The target is 4a-hydroxytetrahydrobiopterin dehydratase from Exiguobacterium.

Target sequence: MARLNEYEVEERLERLQDWSVVDDEIVRTYTLASFPAALDFVQEVGSVAENLNHHPRIVIDYKNVTLAATTHDENGLTEKDFQLAEACDAI

Starting nanobody, numbered sequentially rather than by an antibody scheme: QLQLVESGGGLVQAGGSMRLSCAASGTLSINSMGWHRQAPGKQRELVAKISKYITDYDDSVKGRFTISRDNTKNTVYLQMNSLKVEDTAVYYCAAYRIEDFLETYWGQGTQVTVSS

Computed backbone of the complex, before any changes:
Amino acid sequence: MARLNEYEVEERLERLQDWSVVDDEIVRTYTLASFPAALDFVQEVGSVAENLNHHPRIVIDYKNVTLAATTHDENGLTEKDFQLAEACDAI
Amino acid sequence: QLQLVESGGGLVQAGGSMRLSCAASGTLSINSMGWHRQAPGKQRELVAKISKYITDYDDSVKGRFTISRDNTKNTVYLQMNSLKVEDTAVYYCAAYRIEDFLETYWGQGTQVTVSS
């Protein structure tokens, strides 16, 4: 997949909720109902990531889960990052 | 496949409340359900969506609208309080499936009109 330019990134961000661009990544922090729910959510993120063959950075801080996605091979954002974001938002 | 049927729209005075319902039928599993709206001359925009773990609202409706889901009836609801004229739109039920590359399934839409 080809690296997206700044205009293309903003266009895709308009279709998402609570994702933002930080240092060539798209990032969202989810607040889950409990720590067990956060862990369950992360397991589902793992399944999505494996199915897409595209994996985010995951940080679990109690009930808060932060996902950050980027495409290292392209030194920026690609359609895969947004596909991952959309899929994770539907978990 | 999957069919979505909305109900509950109509005319309401500003400051009033209204509840929309959307029932899904068919054999396909659904990851999340939600509501979008389209005001005259504007693009369709997300209002709220709900999945197993995540509930999202557009900033313009936070604190006024509440989305909920009854998985036993495969039905999603939108409780709209403190309605404003700006909330006037056609409201569409939506369903999302991760396995279909996030294909969106749409209802027919229901008109909500908020009069001053």
């Amino acid at each position: 997949m080809a690296r997206l330019n700044e205009y293309e990134v903003e266009e895709r961000l308009e279709r998402l909720q609570d994702w933002s661009v930080v240092d060539d990544e798209i990032v969202r922090t989810y607040t889950l109902a409990s720590f067990p729910a956060a862990l369950d959510f992360v397991q589902e993120v793992g399944s999505v990531a494996e199915n897409l063959n595209h994996h985010p950075r995951i940080v679990i801080d109690y009930k808060n889960v932060t996902l950050a996605a980027t495409t290292h091979d392209e030194n920026g954002l690609t359609e895969k990052d947004f596909q991952l974001a959309e899929a994770c938002d539907a978990i | 496949q999957l069919q979505l049927v909305e109900s509950g729209g109509g005319l309401v005075q500003a400051g009033g409340s209204m509840r929309l319902s959307c029932a899904a039928s068919g054999t396909l599993s659904i990851n999340s359900m939600g509501w979008h709206r389209q005001a005259p001359g504007k693009q369709r925009e997300l209002v709220a969506k709900i999945s197993k773990y995540i509930t999202d609202y557009d900033d313009s409706v936070k604190g006024r609208f509440t989305i909920s889901r009854d998985n036993t009836k495969n039905t999603v609801y939108l409780q709209m309080n403190s309605l404003k004229v700006e909330d006037t739109a056609v409201y569409y039920c939506a369903a999302y499936r991760i396995e279909d590359f996030l294909e969106t399934y749409w209802g027919q839409g229901t008109q909500v009109t908020v009069s001053s």

All structures and binding changes here are computed predictions, not laboratory observations.

Q: What happens when the starting nanobody takes the swaps N31Y and K52V?

A: The variant ranks far worse and is dropped. Originally, N31 only grazes target A90, and K52 only grazes target I91. The variant cannot be placed reliably on the target, and such light contacts do not explain why.

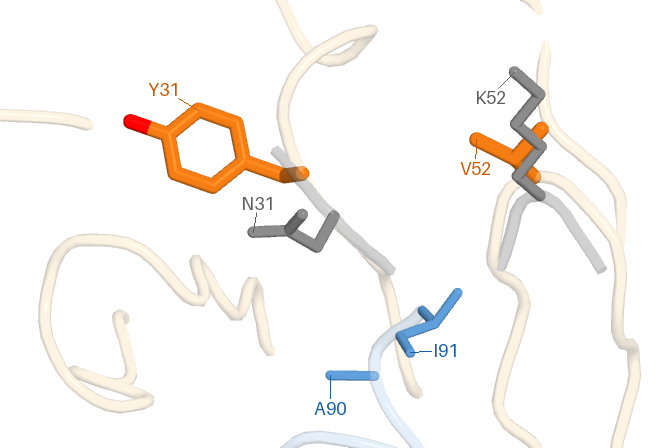
K52V and N31Y near target A90 and I91, with old side chains gray, new ones orange and target residues blue. These views use one predicted model apiece and draw its polar contacts as dashes; the description keeps to bonds found in a majority of the models.

Q: How does the starting design respond to Y53F with T104V?

A: Computed binding goes down, so the starting design stays. Without its hydroxyl, the ring at 53 still rests against target L32, D40, F41 and I91, and adds E44. Binder position 104 has no lasting contact either way. Elsewhere, binder I98 loses target A90, which may contribute to the decline.

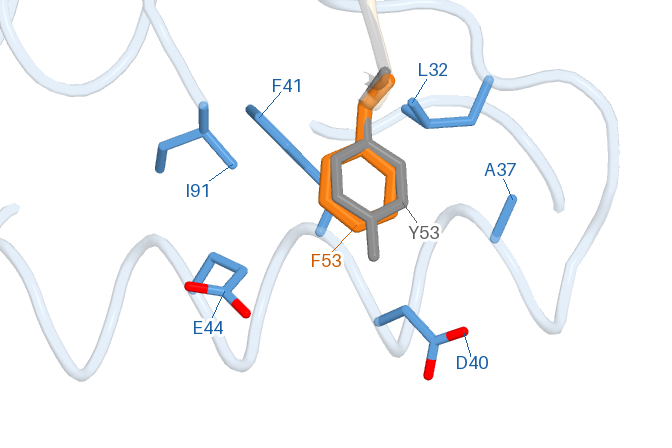
Y53F among target L32, D40, F41, E44 and I91.

Q: What about Y53F alongside S32A, D58R and I98L?

A: This combination is predicted to improve binding and becomes the best design so far. F53 keeps the tyrosine's contacts, adds target A37 and forms a hydrogen bond between its backbone and that of target I91. A32 still meets target A90, R58 brushes target Q17 as the aspartate did, and L98 holds target A87 and I91 but loses A90. Binder K62 also gains a salt bridge to target D18. Since Y53F has now appeared in both a loss and a gain, its companions evidently matter.

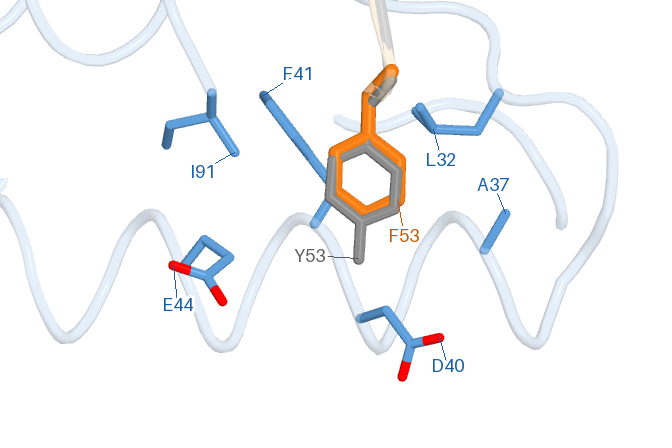
Y53F with target L32, A37, D40, F41 and I91.

Q: With those four swaps in place, what do F53L and D56E do?

A: They are predicted to impair binding severely and are not kept. No dependable model of the complex emerges. F53 had filled a largely hydrophobic patch, while D56 formed a salt bridge with target R28 close to the acidic D18 and D89. Leucine may cover too little of the patch, or the longer glutamate may misplace its charge.

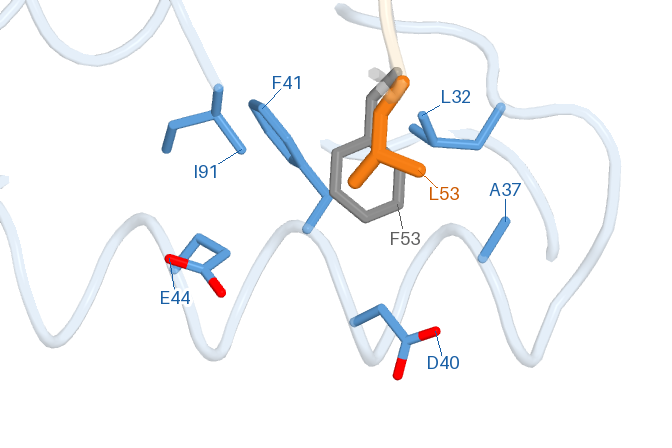
F53L beside target L32, A37, D40, F41 and I91.

Q: How does a variant with S51T and D100N fare?

A: It ranks better, and both swaps are carried forward. T51 preserves the serine's contact with target A90 and its hydrogen bond to the backbone of target I91, and now also packs against I91, plausibly through its extra methyl group. N100 lightly meets target N51 and L52, where D100 had no stable partner. Binder F53 trades target A37 and its backbone hydrogen bond for contact with E44, and binder I54 loses target F41, so a design can advance while shedding contacts.

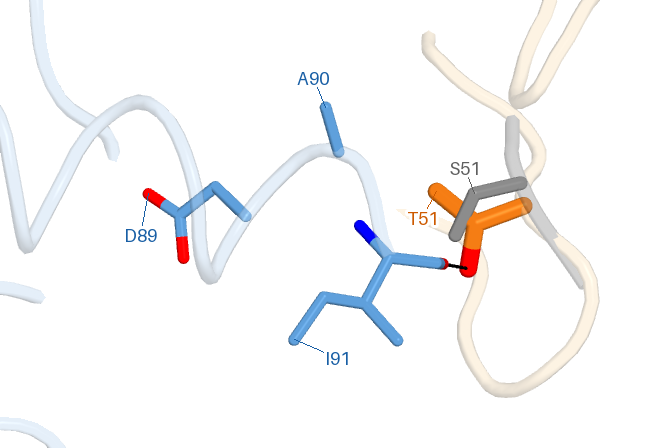
S51T next to target D89, A90 and I91.

Q: What follows from T51D, F53Y and I54V together?

A: Computed binding falls sharply, and the variant is set aside with its position on the target uncertain. T51 had lain against target A90 and I91, F53 against the hydrophobic patch, and I54 against target Y30. Burying a charged aspartate beside nonpolar residues is a plausible cost, although the swaps cannot be separated.

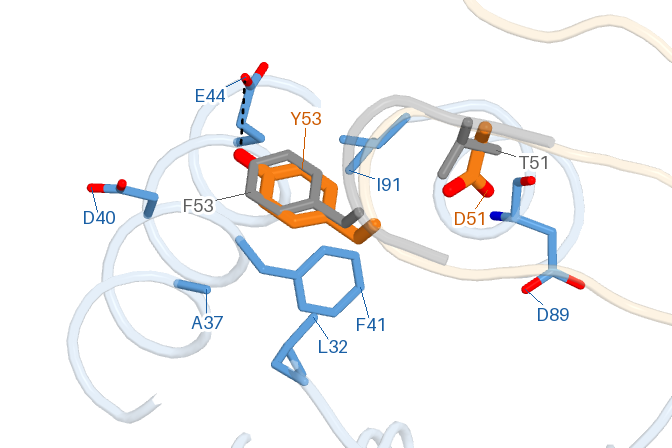
F53Y and T51D with target L32, F41, E44, D89 and I91.

Q: Where do I54S, D56Y and F101I leave the design?

A: It ranks far worse, so none is kept. S54 no longer holds target Y30, and I101 gives up the phenylalanine's contact with target L52. Y56 lies against target Q17 and D18 and hydrogen-bonds to Q17, but forfeits the salt bridge with R28. The new contacts and the relief from nearby negative charges apparently cannot repay these losses.

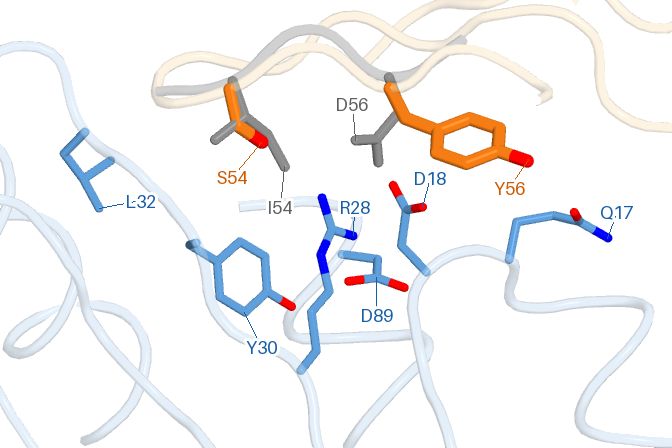
D56Y and I54S near target Q17, D18, R28 and Y30.

Q: What is the effect of T55I, F101G and T104V?

A: Computed binding goes up, making this the best design so far. Position 101 loses its ring's contact with target L52, but its backbone now hydrogen-bonds to target N51, perhaps because glycine lets the CDR3 loop bend differently. Binder Y96 gains contact with target A90, and binder L102 with target A87. Positions 55 and 104 have no steady target partner before or after, so any contribution from them is probably indirect.

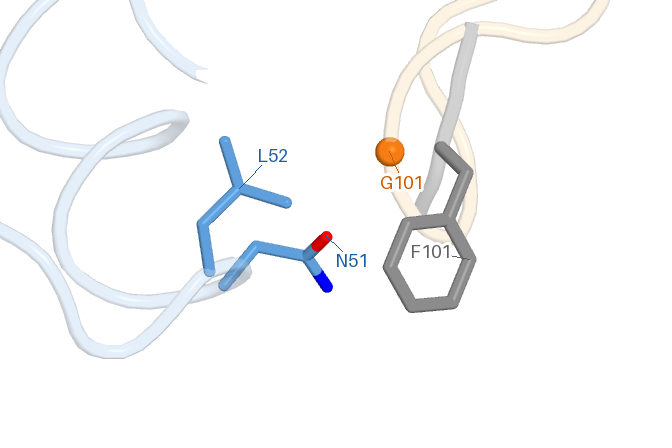
F101G beside target N51 and L52.

Q: How does this design take N31Q, T51R, K52E and I54V?

A: The swaps are predicted to impair binding greatly and are discarded. The variant has no trustworthy bound arrangement to inspect. N31 and K52 had only skimmed the target, whereas T51 fitted against target A90 and I91, and I54 against target Y30. Arginine may be too bulky at 51, and the charge reversal at 52 could also disturb CDR2.

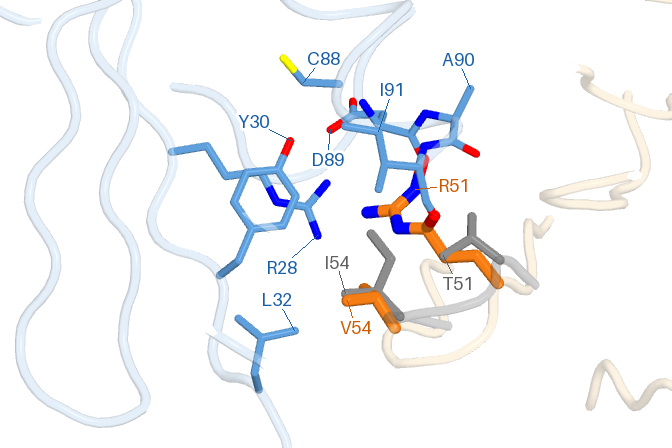
T51R and I54V with target R28, Y30, A90 and I91.

Q: Suppose the swaps are F53Y, I54V and R58D?

A: The variant ranks worse and is not adopted. Y53 retains the ring's contacts and even adds a hydrogen bond to target E44. However, the shorter V54 only grazes target Y30 and R28, and binder L102 loses target A87. Position 58 still just brushes target Q17. The lost packing may outweigh the new bond, whose partners must give up contact with water to form it.

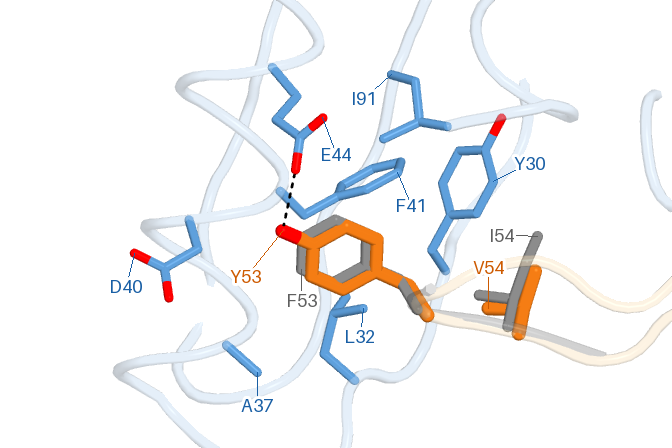
F53Y and I54V near target Y30, L32, F41 and E44.

Q: And if F53Y and R58D come with T51S instead?

A: Computed binding drops, leaving the best design so far unchanged. S51 keeps the hydrogen bond to target I91 but no longer packs against A90 or I91. Y53 loses target E44, binder Y96 loses target A90, and D58 remains at the fringe of target Q17. Binder I54 gains target F41 and D89, which seems insufficient to offset the looser fit around A90.

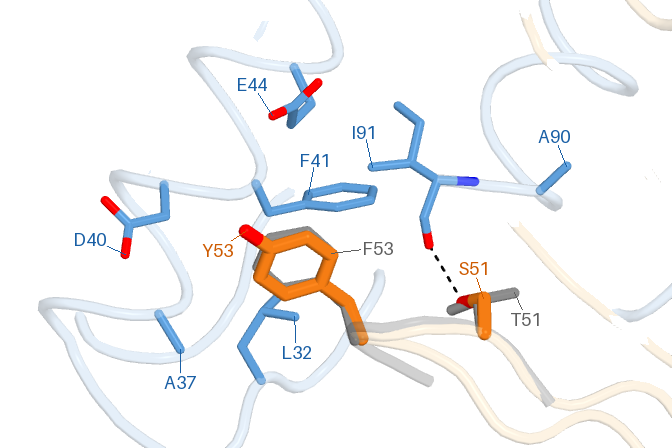
F53Y and T51S with target F41, E44, A90 and I91.

Q: What comes of the aromatic swaps F53Y, I54W, Y96F and L102W?

A: Computed binding goes down steeply, and all four are dropped. Positions 53, 96 and 102 keep their partners, W54 adds target F41 and D89 to Y30, and binder L98 reaches target V48. The contacts do not explain this result, a reminder that touching more of the target need not mean fitting it better.

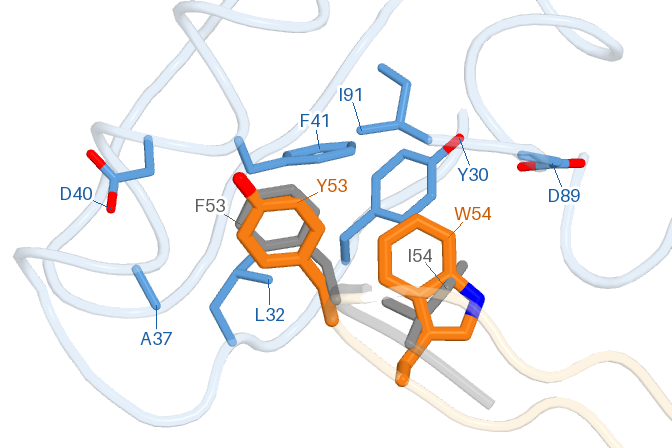
F53Y and I54W among target Y30, L32, F41, D89 and I91.

Q: How do Y96N and L102I compare with the best design so far?

A: The pair ranks worse and is left behind. N96 still meets target A90, and I102 still lies against target E86 and A87. The unchanged partners offer no clear cause, though the smaller asparagine and differently branched isoleucine may cover this helix less snugly.

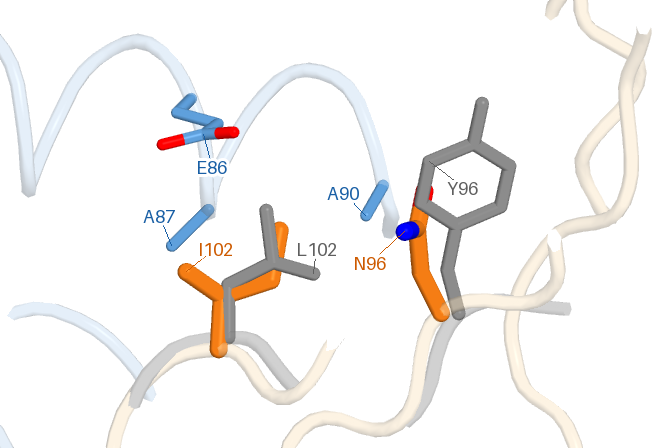
L102I and Y96N beside target E86, A87 and A90.

Q: What happens with R58I and Y96R?

A: This variant is predicted to impair binding substantially and is rejected. Y96 had rested on target A90, whereas R96 merely skims target E86. I58, like the arginine, hardly reaches target Q17. Binder G101 loses its hydrogen bond to target N51, although binder D56 is no longer close to the like charge of target D89. The pattern suggests a less well seated CDR3.

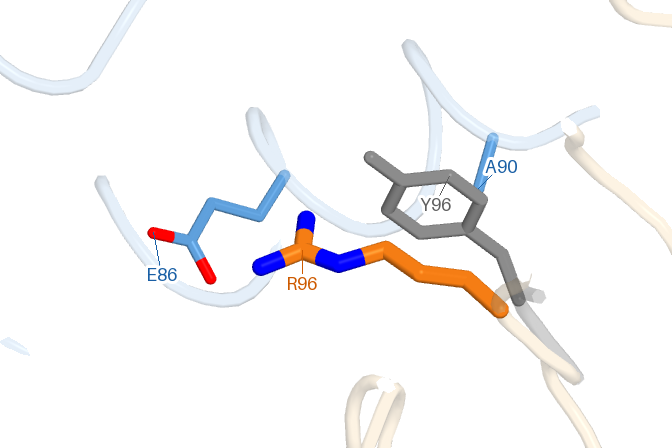
Y96R near target E86 and A90.

Q: What do K52L, I54L, Y57N and L102H do together?

A: The variant ranks far worse and is not retained. Its placement is too uncertain to assign new contacts. Previously, K52 grazed target I91, I54 met target Y30, the Y57 backbone hydrogen-bonded to target Q17, and L102 lay against target E86 and A87. Changing shape and polarity in both CDR2 and CDR3 could disrupt any of these.

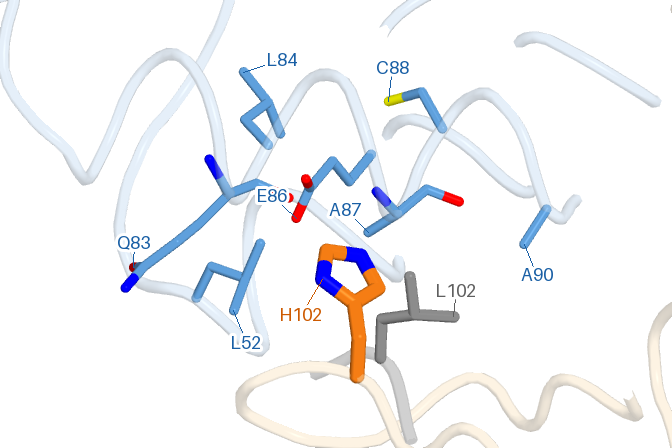
L102H, with the variant overlaid on the earlier design's pose, near target L52, Q83, E86 and A87.

Q: What is the result of F53M with L98S?

A: Computed binding plunges, and the swaps are dropped. No reliable complex is predicted. F53 had covered the patch around target L32 and F41, and L98 had covered target A87, A90 and I91. A flexible methionine and a small polar serine probably supply too little well-shaped nonpolar surface.

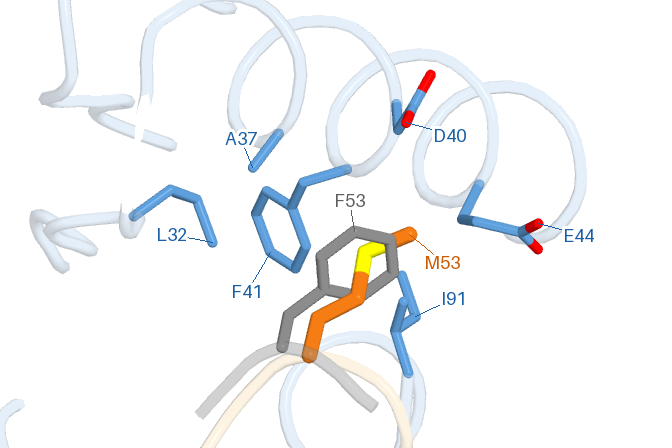
F53M among target L32, D40, F41, E44 and I91.

The best design overall is the one reached by adding T55I, F101G and T104V. It also carries S32A, S51T, Y53F, D58R, I98L and D100N, ranks far better than the start, and has a confidently predicted interface.

Final sequence: QLQLVESGGGLVQAGGSMRLSCAASGTLSINAMGWHRQAPGKQRELVAKITKFIIDYRDSVKGRFTISRDNTKNTVYLQMNSLKVEDTAVYYCAAYRLENGLEVYWGQGTQVTVSS

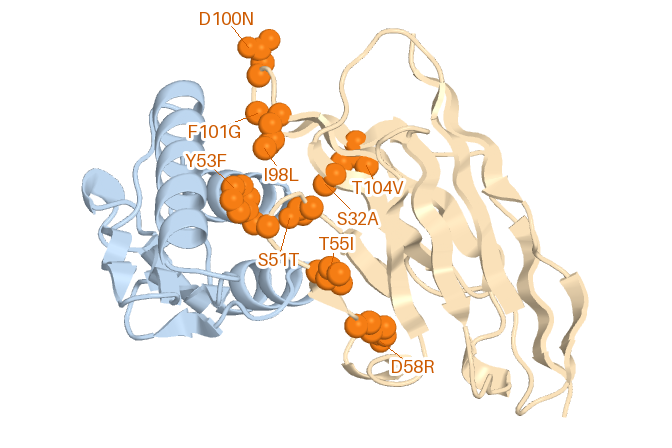
The whole final complex, with the target pale blue, the binder pale orange and side chains that differ from the start as orange spheres.

The predictions favor a binder that fits nonpolar side chains around the target's C-terminal A87, A90 and I91 and the neighboring L32 and F41. In CDR2, this means phenylalanine at 53 for the hydrophobic patch, and threonine at 51 to combine packing with a hydrogen bond to the target I91 backbone. They also favor keeping I54 against target Y30 and D56 paired with target R28. Binder A32, Y96, L98 and L102 cover the target's C-terminal stretch. Backbone hydrogen bonds complete the modelled interface, from binder Y57 to target Q17 and from binder E99 and G101 to target N51.

The predictions disfavor variants with a charge at binder position 51, a nonaromatic residue at 53, serine at 98, or replacements of K52, I54, D56, Y96 or L102. Every swap came with others, so these preferences are inferred from combinations. Taken together, they favor preserving close nonpolar fit over adding bulk or extra contacts.